User: The target is an SMI1 / KNR4 family (SUKH-1) protein from Chitinophagaceae.

Target sequence: MKSYLEKLAKNFTPSIPATHDGIAEAERHFNISFPTDYKEFLLFTNGLEGEVDDGYLVLWSAKELIELNTTYHVTEFIEQIIIFGSDGAEEAFAFDISGTQPSIVKLPFIGMGYIPNEKLADTFEAFLLQKI

Starting binder: SVPRVKRLFRLAVMNFFLNFKESFKTLQKKNGVLTDEQIKEFLKRAAEAFKELVAHYKKQLEEEKKKEQ

This is the structural model for those sequences.
């Protein structure tokens, strides 16, 4: 088990794992390949939610990725962003897929595309380690 | 229950985004092409309303957690 997932397990009760098919469906929906560390996370726990040192953390399930990016109309407001979670409040966490490798950004749910994104990390693992 | 409150919050947020989209479409139909300043003002007011929704949910969640202690 990867060390960051061991650390995560100390702080959270995991939900059921995502399936490979569920992750593949999300990748097909967004027409991308998710970062390996993020897929490993989903295969360990299909999302999570709870208190962290730096506030609150919500990470969506593979199915919620598809559903919520659609329901929140993300592509109507901003390009090359896939939201994968939130602080449980007004701020979303997302992959910025504009570069050669996805990076992690923070942006407001209301105002995306009009308020500049804040870069948080180069990888999902680095982002997660900052939160836990 | 805490899981029920969380589920109700998720539904409230989804409904908020539906109403937000419809309100934005209505504004566009009344005014035609919106200026950046008109869009920013609309988004500012929508963000304030969303913040109030979140505050209400956080209060309900805390109250429900106390009942389960």
């Amino acid at each position: 088990m990867k060390s960051y997932l061991e650390k995560l397990a100390k702080n959270f009760t995991p939900s059921i794992p995502a399936t490979h098919d569920g992750i593949a469906e999300a990748e097909r929906h967004f027409n991308i390949s998710f970062p390996t560390d993020y897929k490993e996370f989903l295969l360990f726990t299909n999302g999570l939610e709870g208190e962290v040192d730096d506030g609150y953390l919500v990470l969506w399930s593979a199915k919620e990725l598809i559903e919520l990016n659609t329901t929140y109309h993300v592509t109507e407001f901003i390009e090359q962003i896939i939201i994968f979670g939130s602080d449980g409040a007004e701020e979303a966490f997302a992959f910025d897929i504009s570069g050669t490798q996805p990076s992690i950004v923070k942006l407001p749910f209301i105002g995306m595309g009009y308020i500049p994104n804040e870069k948080l990390a180069d990888t999902f693992e680095a982002f997660l380690l900052q939160k836990i | 229950s805490v899981p029920r409150v969380k589920r109700l919050f998720r539904l409230a947020v989804m409904n908020f985004f539906l109403n937000f989209k419809e309100s934005f479409k209505t504004l566009q139909k009344k005014n035609g092409v919106l200026t950046d300043e008109q869009i920013k003002e609309f988004l500012k007011r929508a963000a304030e309303a969303f913040k109030e929704l979140v505050a209400h949910y956080k209060k309900q969640l805390e109250e429900e957690k106390k009942k389960e202690q």

Model: Every structure and effect described here is a prediction, and none rests on a binding measurement.

User: What does changing the binder's Leu18 to Lys do?

Model: The predicted effect is positive, and this variant becomes the working design. Neither side chain at this helix 1 position keeps a steady hold on the target, and binder Lys6 stops packing against target Glu49, so the contacts do not explain the gain.

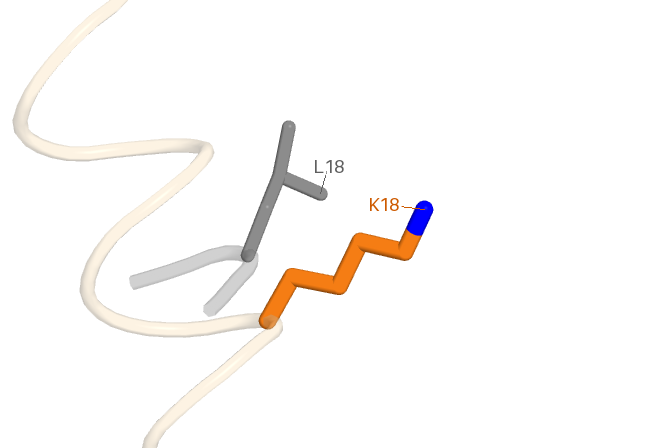
Leu18 to Lys, with the old side chain gray and the new one orange; target residues, blue in close-ups, are too distant to appear. Only one of the repeated predictions is pictured each time, with dashes for its possible hydrogen bonds; the text follows the consensus of the predictions, so the two can differ.

User: And Ile39 to Gln, in helix 2?

Model: It has a negative predicted effect, so Ile39 stays. Both residues lie against the target's Tyr114, but a polar amide is probably a poorer partner for that ring than a branched hydrocarbon.

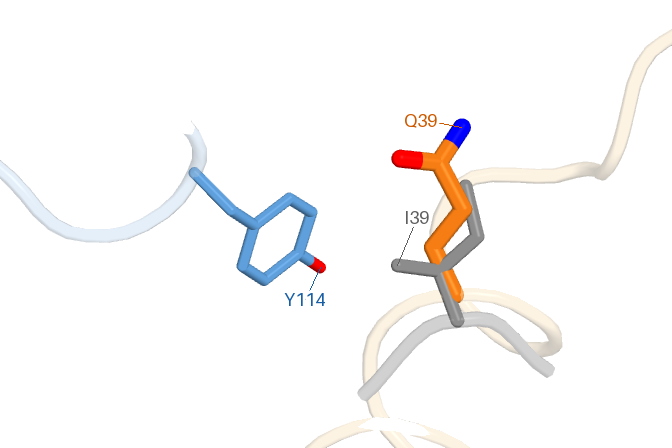
Ile39 to Gln, beside target Tyr114.

User: What about Lys6 to Arg, in helix 1?

Model: The predicted effect is negative, and Lys6 is kept. Arginine preserves the salt bridge to target Glu49, packs against it and hydrogen-bonds to target Tyr56, while binder Lys65 pairs with target Glu51. These additions leave the decline unexplained: more contacts need not mean a better design.

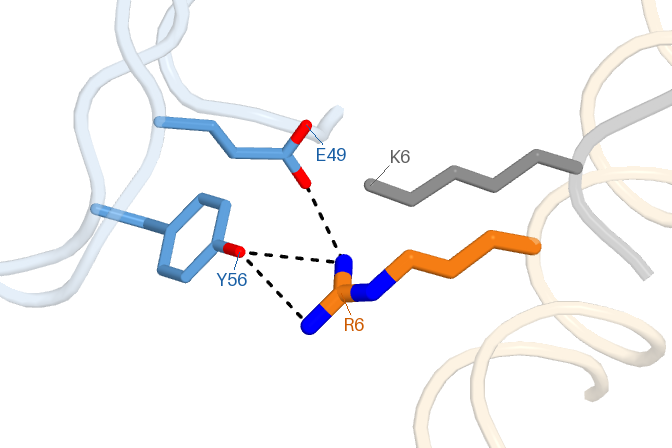
Lys6 to Arg, with target Glu49 and Tyr56.

User: How does Leu43 to Asp fare?

Model: Its predicted effect is strongly negative, so it is dropped. Leu43, in helix 2, rests on the target's Gly111 and Tyr114, whereas the variant cannot be placed on the target with confidence. Burying a charge where leucine covers a largely nonpolar surface is likely to be costly.

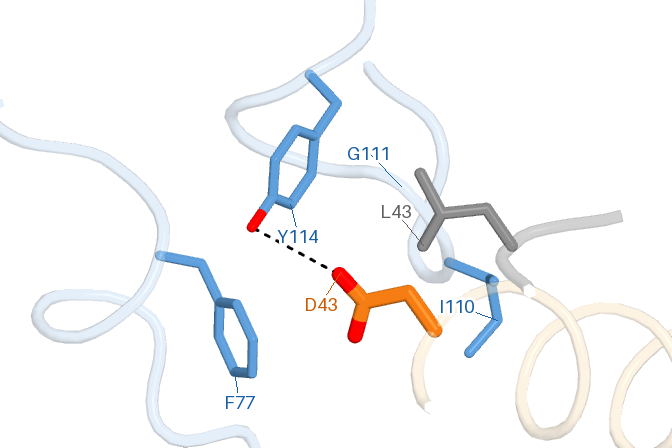
Leu43 to Asp, with target Phe77, Ile110, Gly111 and Tyr114.

User: What happens with Phe17 to Trp?

Model: The predicted effect is strongly negative, and Phe17 remains. From helix 1, its ring nestles among target Tyr72, Phe109 and Ile110. With tryptophan no reliable bound arrangement emerges, which suggests that the larger ring does not fit this hydrophobic site.

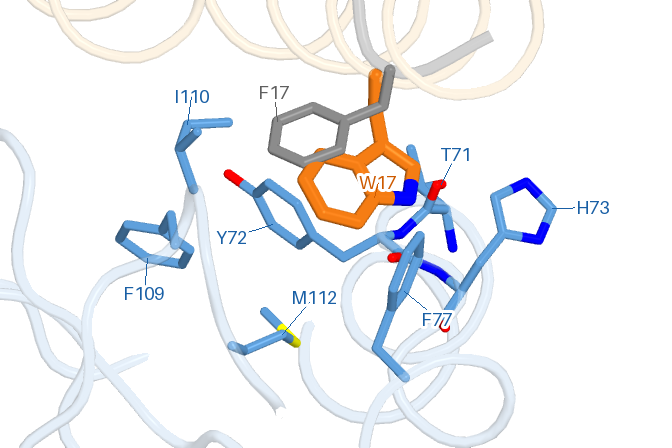
Phe17 to Trp, amid target residues including Tyr72, Phe109 and Ile110.

User: And Arg10 to Ser?

Model: This change is negative in the predictions and is not kept. Arg10, in helix 1, lies against target Glu64 and Leu68 and forms salt bridges with Glu64 and Glu67. Serine only grazes target Leu68 and Thr71, and may offer too little to replace those interactions.

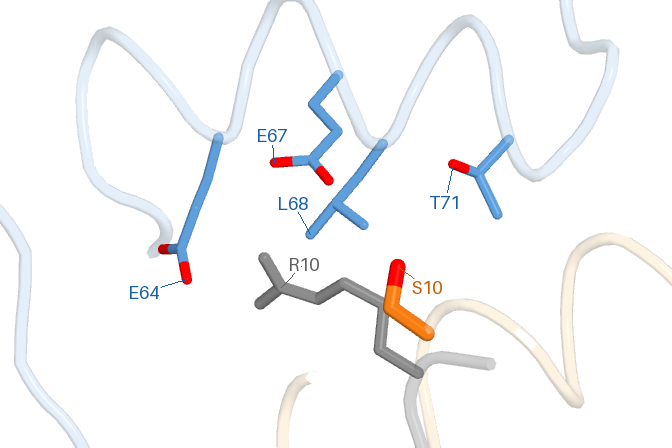
Arg10 to Ser, with target Glu64, Glu67, Leu68 and Thr71.

User: What does Phe16 to Tyr do?

Model: The predicted effect is neutral, so the working design keeps Phe16. Either ring reaches from helix 1 to target Ile110, and the added hydroxyl seems tolerated. Elsewhere, binder Lys6 and Met14 gain contacts while Phe20 and Lys51 lose some, with no net benefit.

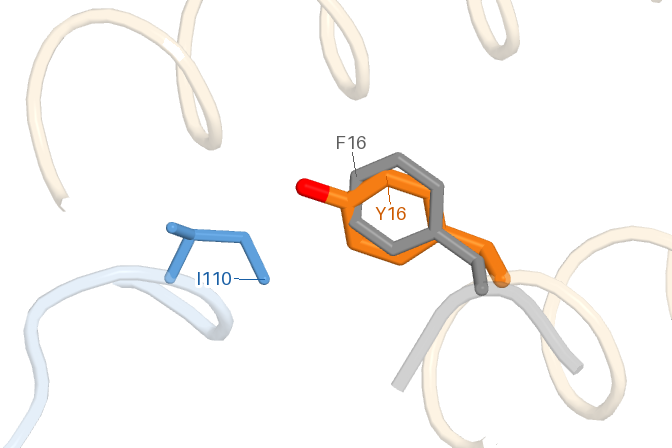
Phe16 to Tyr, beside target Ile110.

User: How about Phe20 to Gln?

Model: A negative effect is predicted, and Phe20 stays. This helix 1 ring sits against target Phe77 and Ile110, while glutamine merely brushes Ile110. The likely cost is the loss of hydrophobic cover over that patch.

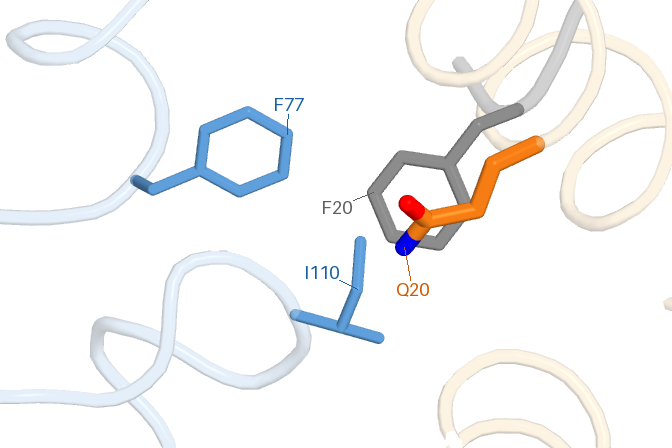
Phe20 to Gln, with target Phe77 and Ile110.

User: What about Arg10 to Asn?

Model: The predicted effect is neutral, and Arg10 is retained. Like serine, asparagine gives up the salt bridges and only skims target Leu68 and Thr71, so those bridges appear dispensable. Here, though, binder Val13 gains packing against target Thr71, and binder Phe17 against target His73 and Phe77, which may compensate.

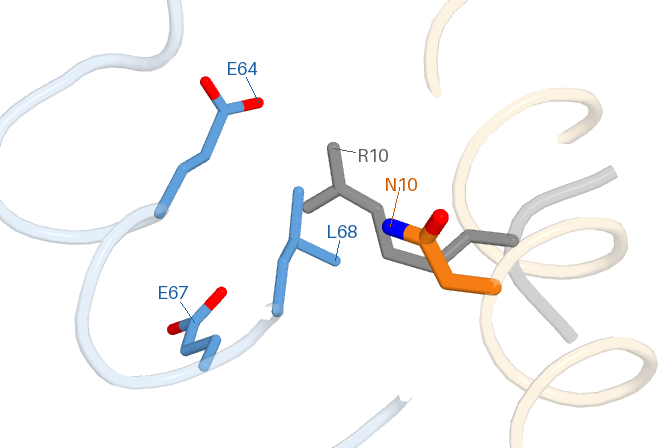
Arg10 to Asn, with target Glu64, Glu67 and Leu68.

User: And Ala46 to Gly?

Model: The predicted effect is negative, leaving Ala46 in place. Both residues make only glancing contact with target Ile110, so the interface offers little explanation. Glycine's flexibility may destabilize helix 2, where this position lies.

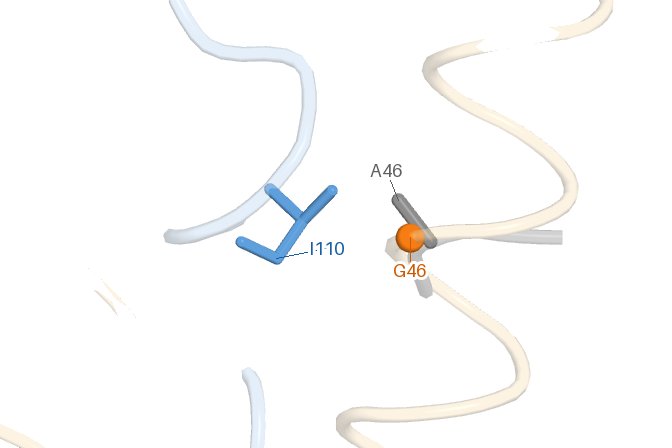
Ala46 to Gly, near target Ile110.

User: What comes of Asp36 to Lys?

Model: It has a positive predicted effect and joins Lys18 in the working design. Neither residue at this helix 2 position has a lasting target contact, and binder Phe16 loses its packing against target Ile110. The contacts give no reason for the gain, though added positive charge might suit this acidic target at a distance.

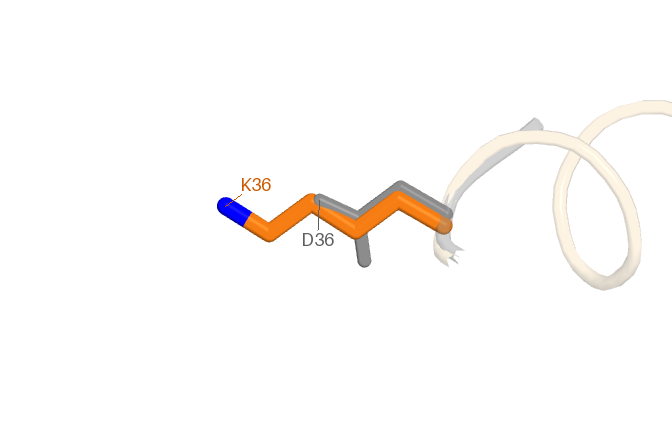
Asp36 to Lys, with no target residue near enough to draw.

User: What about Lys6 to Trp together with Ala47 to Lys?

Model: The pair's predicted effect is strongly negative, and neither is kept. In the working design, Lys6 forms a salt bridge with target Glu49, and Ala47 in helix 2 sits against target Ile110. The variant has no dependable placement. A long, charged side chain may crowd Ile110, but either change could be responsible.

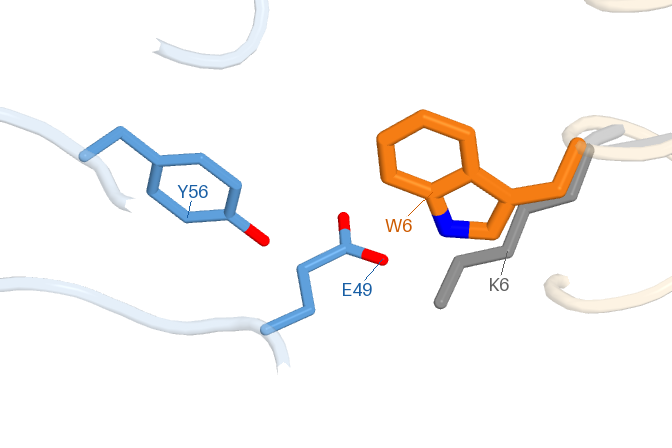
Lys6 to Trp, with the variant laid onto the earlier design's pose near target Glu49 and Tyr56.

User: And Met14 to Gln with Lys51 to Arg?

Model: Together they have a negative predicted effect, so the working design stands. Gln14 in helix 1 meets target Thr71 as methionine does. Arg51 in helix 2 keeps lysine's packing against target Glu90 and adds a salt bridge, and binder Phe16 regains target Ile110. Greater polarity at position 14 may outweigh those gains, but that change is not tested alone.

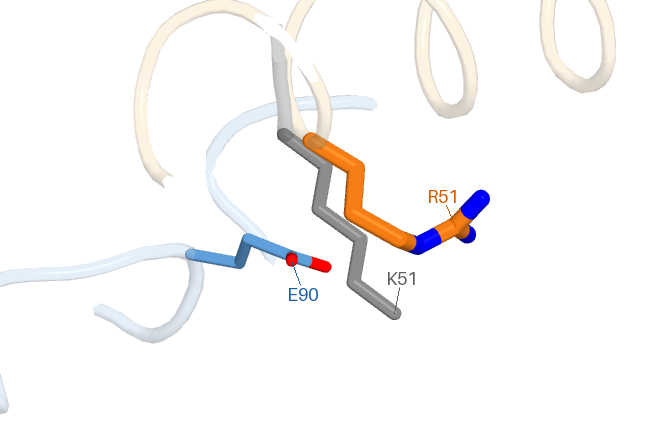
Lys51 to Arg, beside target Glu90.

User: How about Lys21 to Val with Lys51 to Arg?

Model: The predicted effect is strongly positive, and both enter the working design. Lys21, in helix 1, lies against target His73 and Glu76 and forms a salt bridge with the latter. Valine instead packs against target His73 and Phe77, while binder Lys25 takes over the bridge to Glu76. Arg51 again pairs with target Glu90. Extending the hydrophobic contact while preserving a charge pair plausibly helps, although neither change can claim the credit alone.

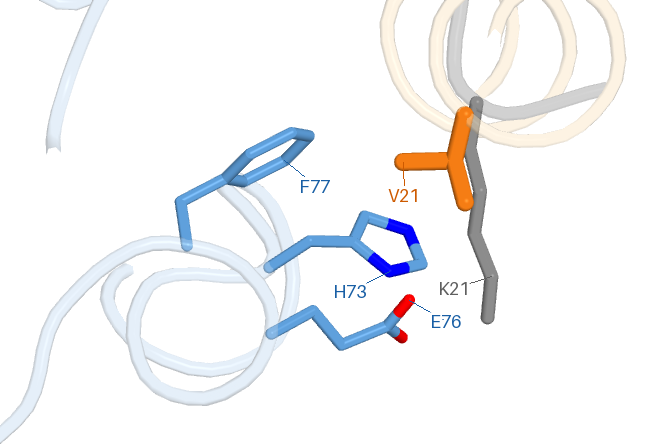
Lys21 to Val, with target His73, Glu76 and Phe77.

User: What happens with Lys6 to Trp plus Leu43 to Asn?

Model: A strongly negative effect is predicted, and both are discarded. They remove the lysine that pairs with target Glu49 and the leucine that covers target Gly111 and Tyr114, and the binder's position becomes uncertain. This fits a need for a nonpolar residue at 43, as with aspartate, but Trp6 may also contribute.

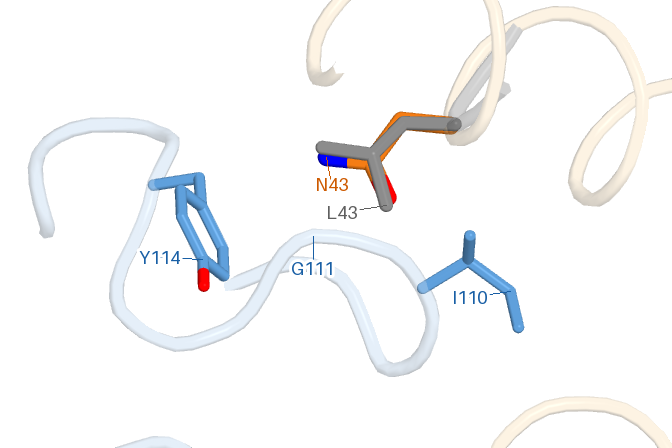
Leu43 to Asn, with the variant laid onto the earlier design's pose near target Ile110, Gly111 and Tyr114.

User: And Phe9 to Gln?

Model: The predicted effect is neutral, so Phe9 stays. Neither side chain at this helix 1 position engages the target consistently, which probably explains the tolerance.

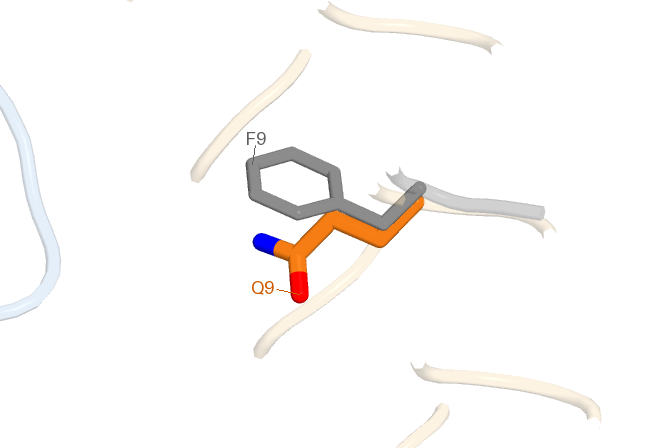
Phe9 to Gln, with no target residue close enough to show.

User: What does Phe17 to Leu do?

Model: Its predicted effect is strongly negative, and Phe17 is kept. Leucine still reaches target Tyr72, Phe109 and Ile110, but the binder shifts. Although new contacts form, binder Lys6 loses its bridge to target Glu49, and binder Arg10 and Val13 come away from target Leu68 and Tyr72, respectively. Taken with the tryptophan result, this suggests a site matched to phenylalanine's size and flat shape.

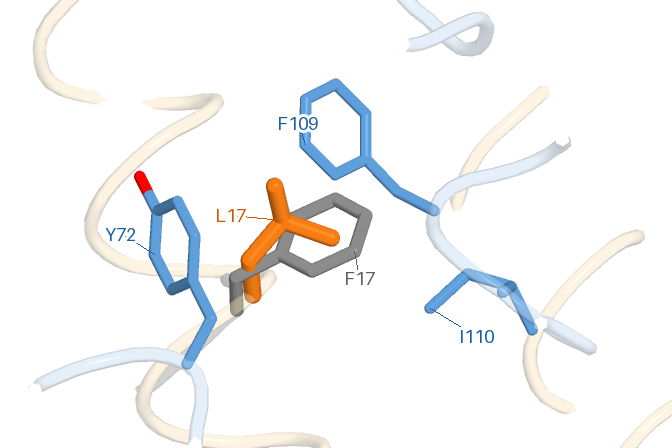
Phe17 to Leu, with the old binder laid onto the new pose beside target Tyr72, Phe109 and Ile110.

User: How does Phe50 to Leu fare?

Model: The predicted effect is strongly negative, so Phe50 remains. Its ring extends from helix 2 across target Glu90, Phe109 and Ile110, while leucine retains only Glu90. Binder Ala46 settles against target Ile110, but apparently cannot replace the ring's hydrophobic contact.

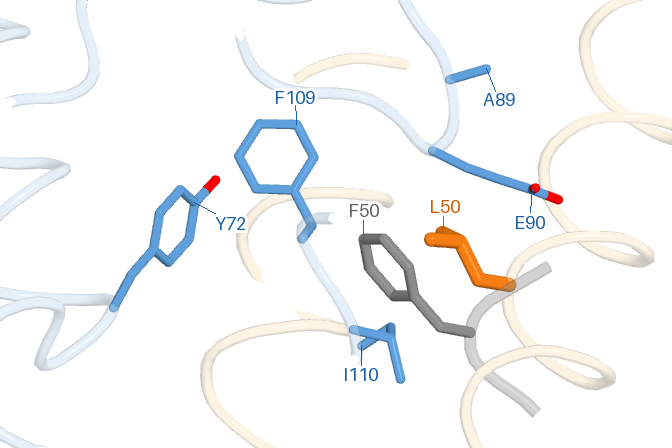
Phe50 to Leu, with target Tyr72, Ala89, Glu90, Phe109 and Ile110.

User: What about Phe20 to Lys with Arg51 to Leu?

Model: The combination has a strongly negative predicted effect and is not adopted. The binder sits differently on the target. Lys20 forms a salt bridge with target Glu90 in place of phenylalanine's packing against target Phe77 and Ile110, and Leu51 loses arginine's hold on Glu90. Swapping nonpolar and charged character at both sites probably mismatches the surface, though their shares cannot be separated.

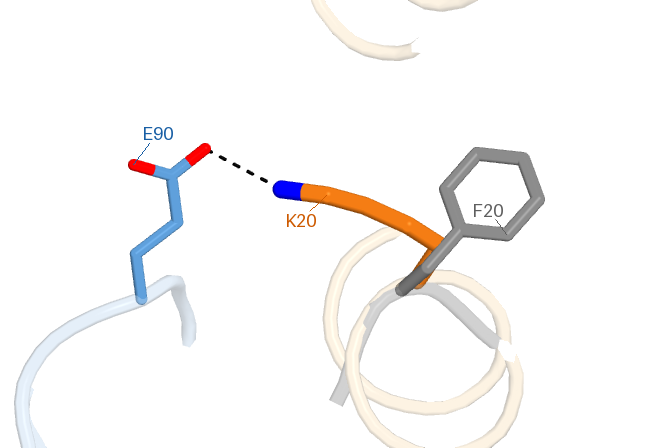
Phe20 to Lys, with the old binder laid onto the new pose near target Glu90.

User: Which design comes out best overall?

Model: It is the working design carrying Leu18 to Lys, Lys21 to Val, Asp36 to Lys and Lys51 to Arg. Relative to the start, the predicted effect is strongly positive, and the interface is modelled with confidence.

Its sequence: SVPRVKRLFRLAVMNFFKNFVESFKTLQKKNGVLTKEQIKEFLKRAAEAFRELVAHYKKQLEEEKKKEQ

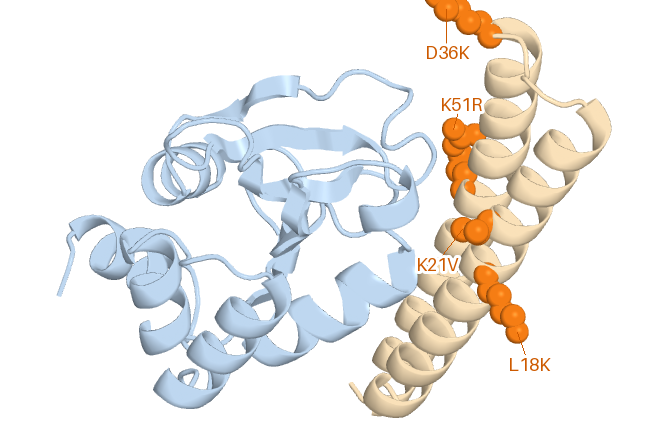
The final complex, with the target pale blue, the binder pale orange and side chains that differ from the start as orange spheres.

User: What does this target want from a binder?

Model: The predictions favor a closely fitted hydrophobic center around target Phe109 and Ile110, with phenylalanine at binder positions 17 and 50. Around it they favor nonpolar side chains: binder Phe20, Val21 and Phe24 by target Phe77, and binder Ile39 and Leu43 by target Tyr114. Small Ala47 and nonpolar Met14 also seem worth keeping in the binder, although the evidence for them, as for Val21 and Arg51, comes from paired changes.

At the edges, the favored design sets binder Lys6, Arg10, Lys25 and Arg51 against target Glu49, Glu64, Glu76 and Glu90, respectively, though asparagine serves about as well at 10. Away from the interface, lysine is preferred at binder positions 18 and 36.

The predictions argue against resizing the binder's Phe17, shrinking Phe50, putting polar or charged residues at 20, 39 or 43, or introducing glycine at 46, serine at 10 or arginine at 6. They favor preserving the hydrophobic fit first and then adjusting the charges around it.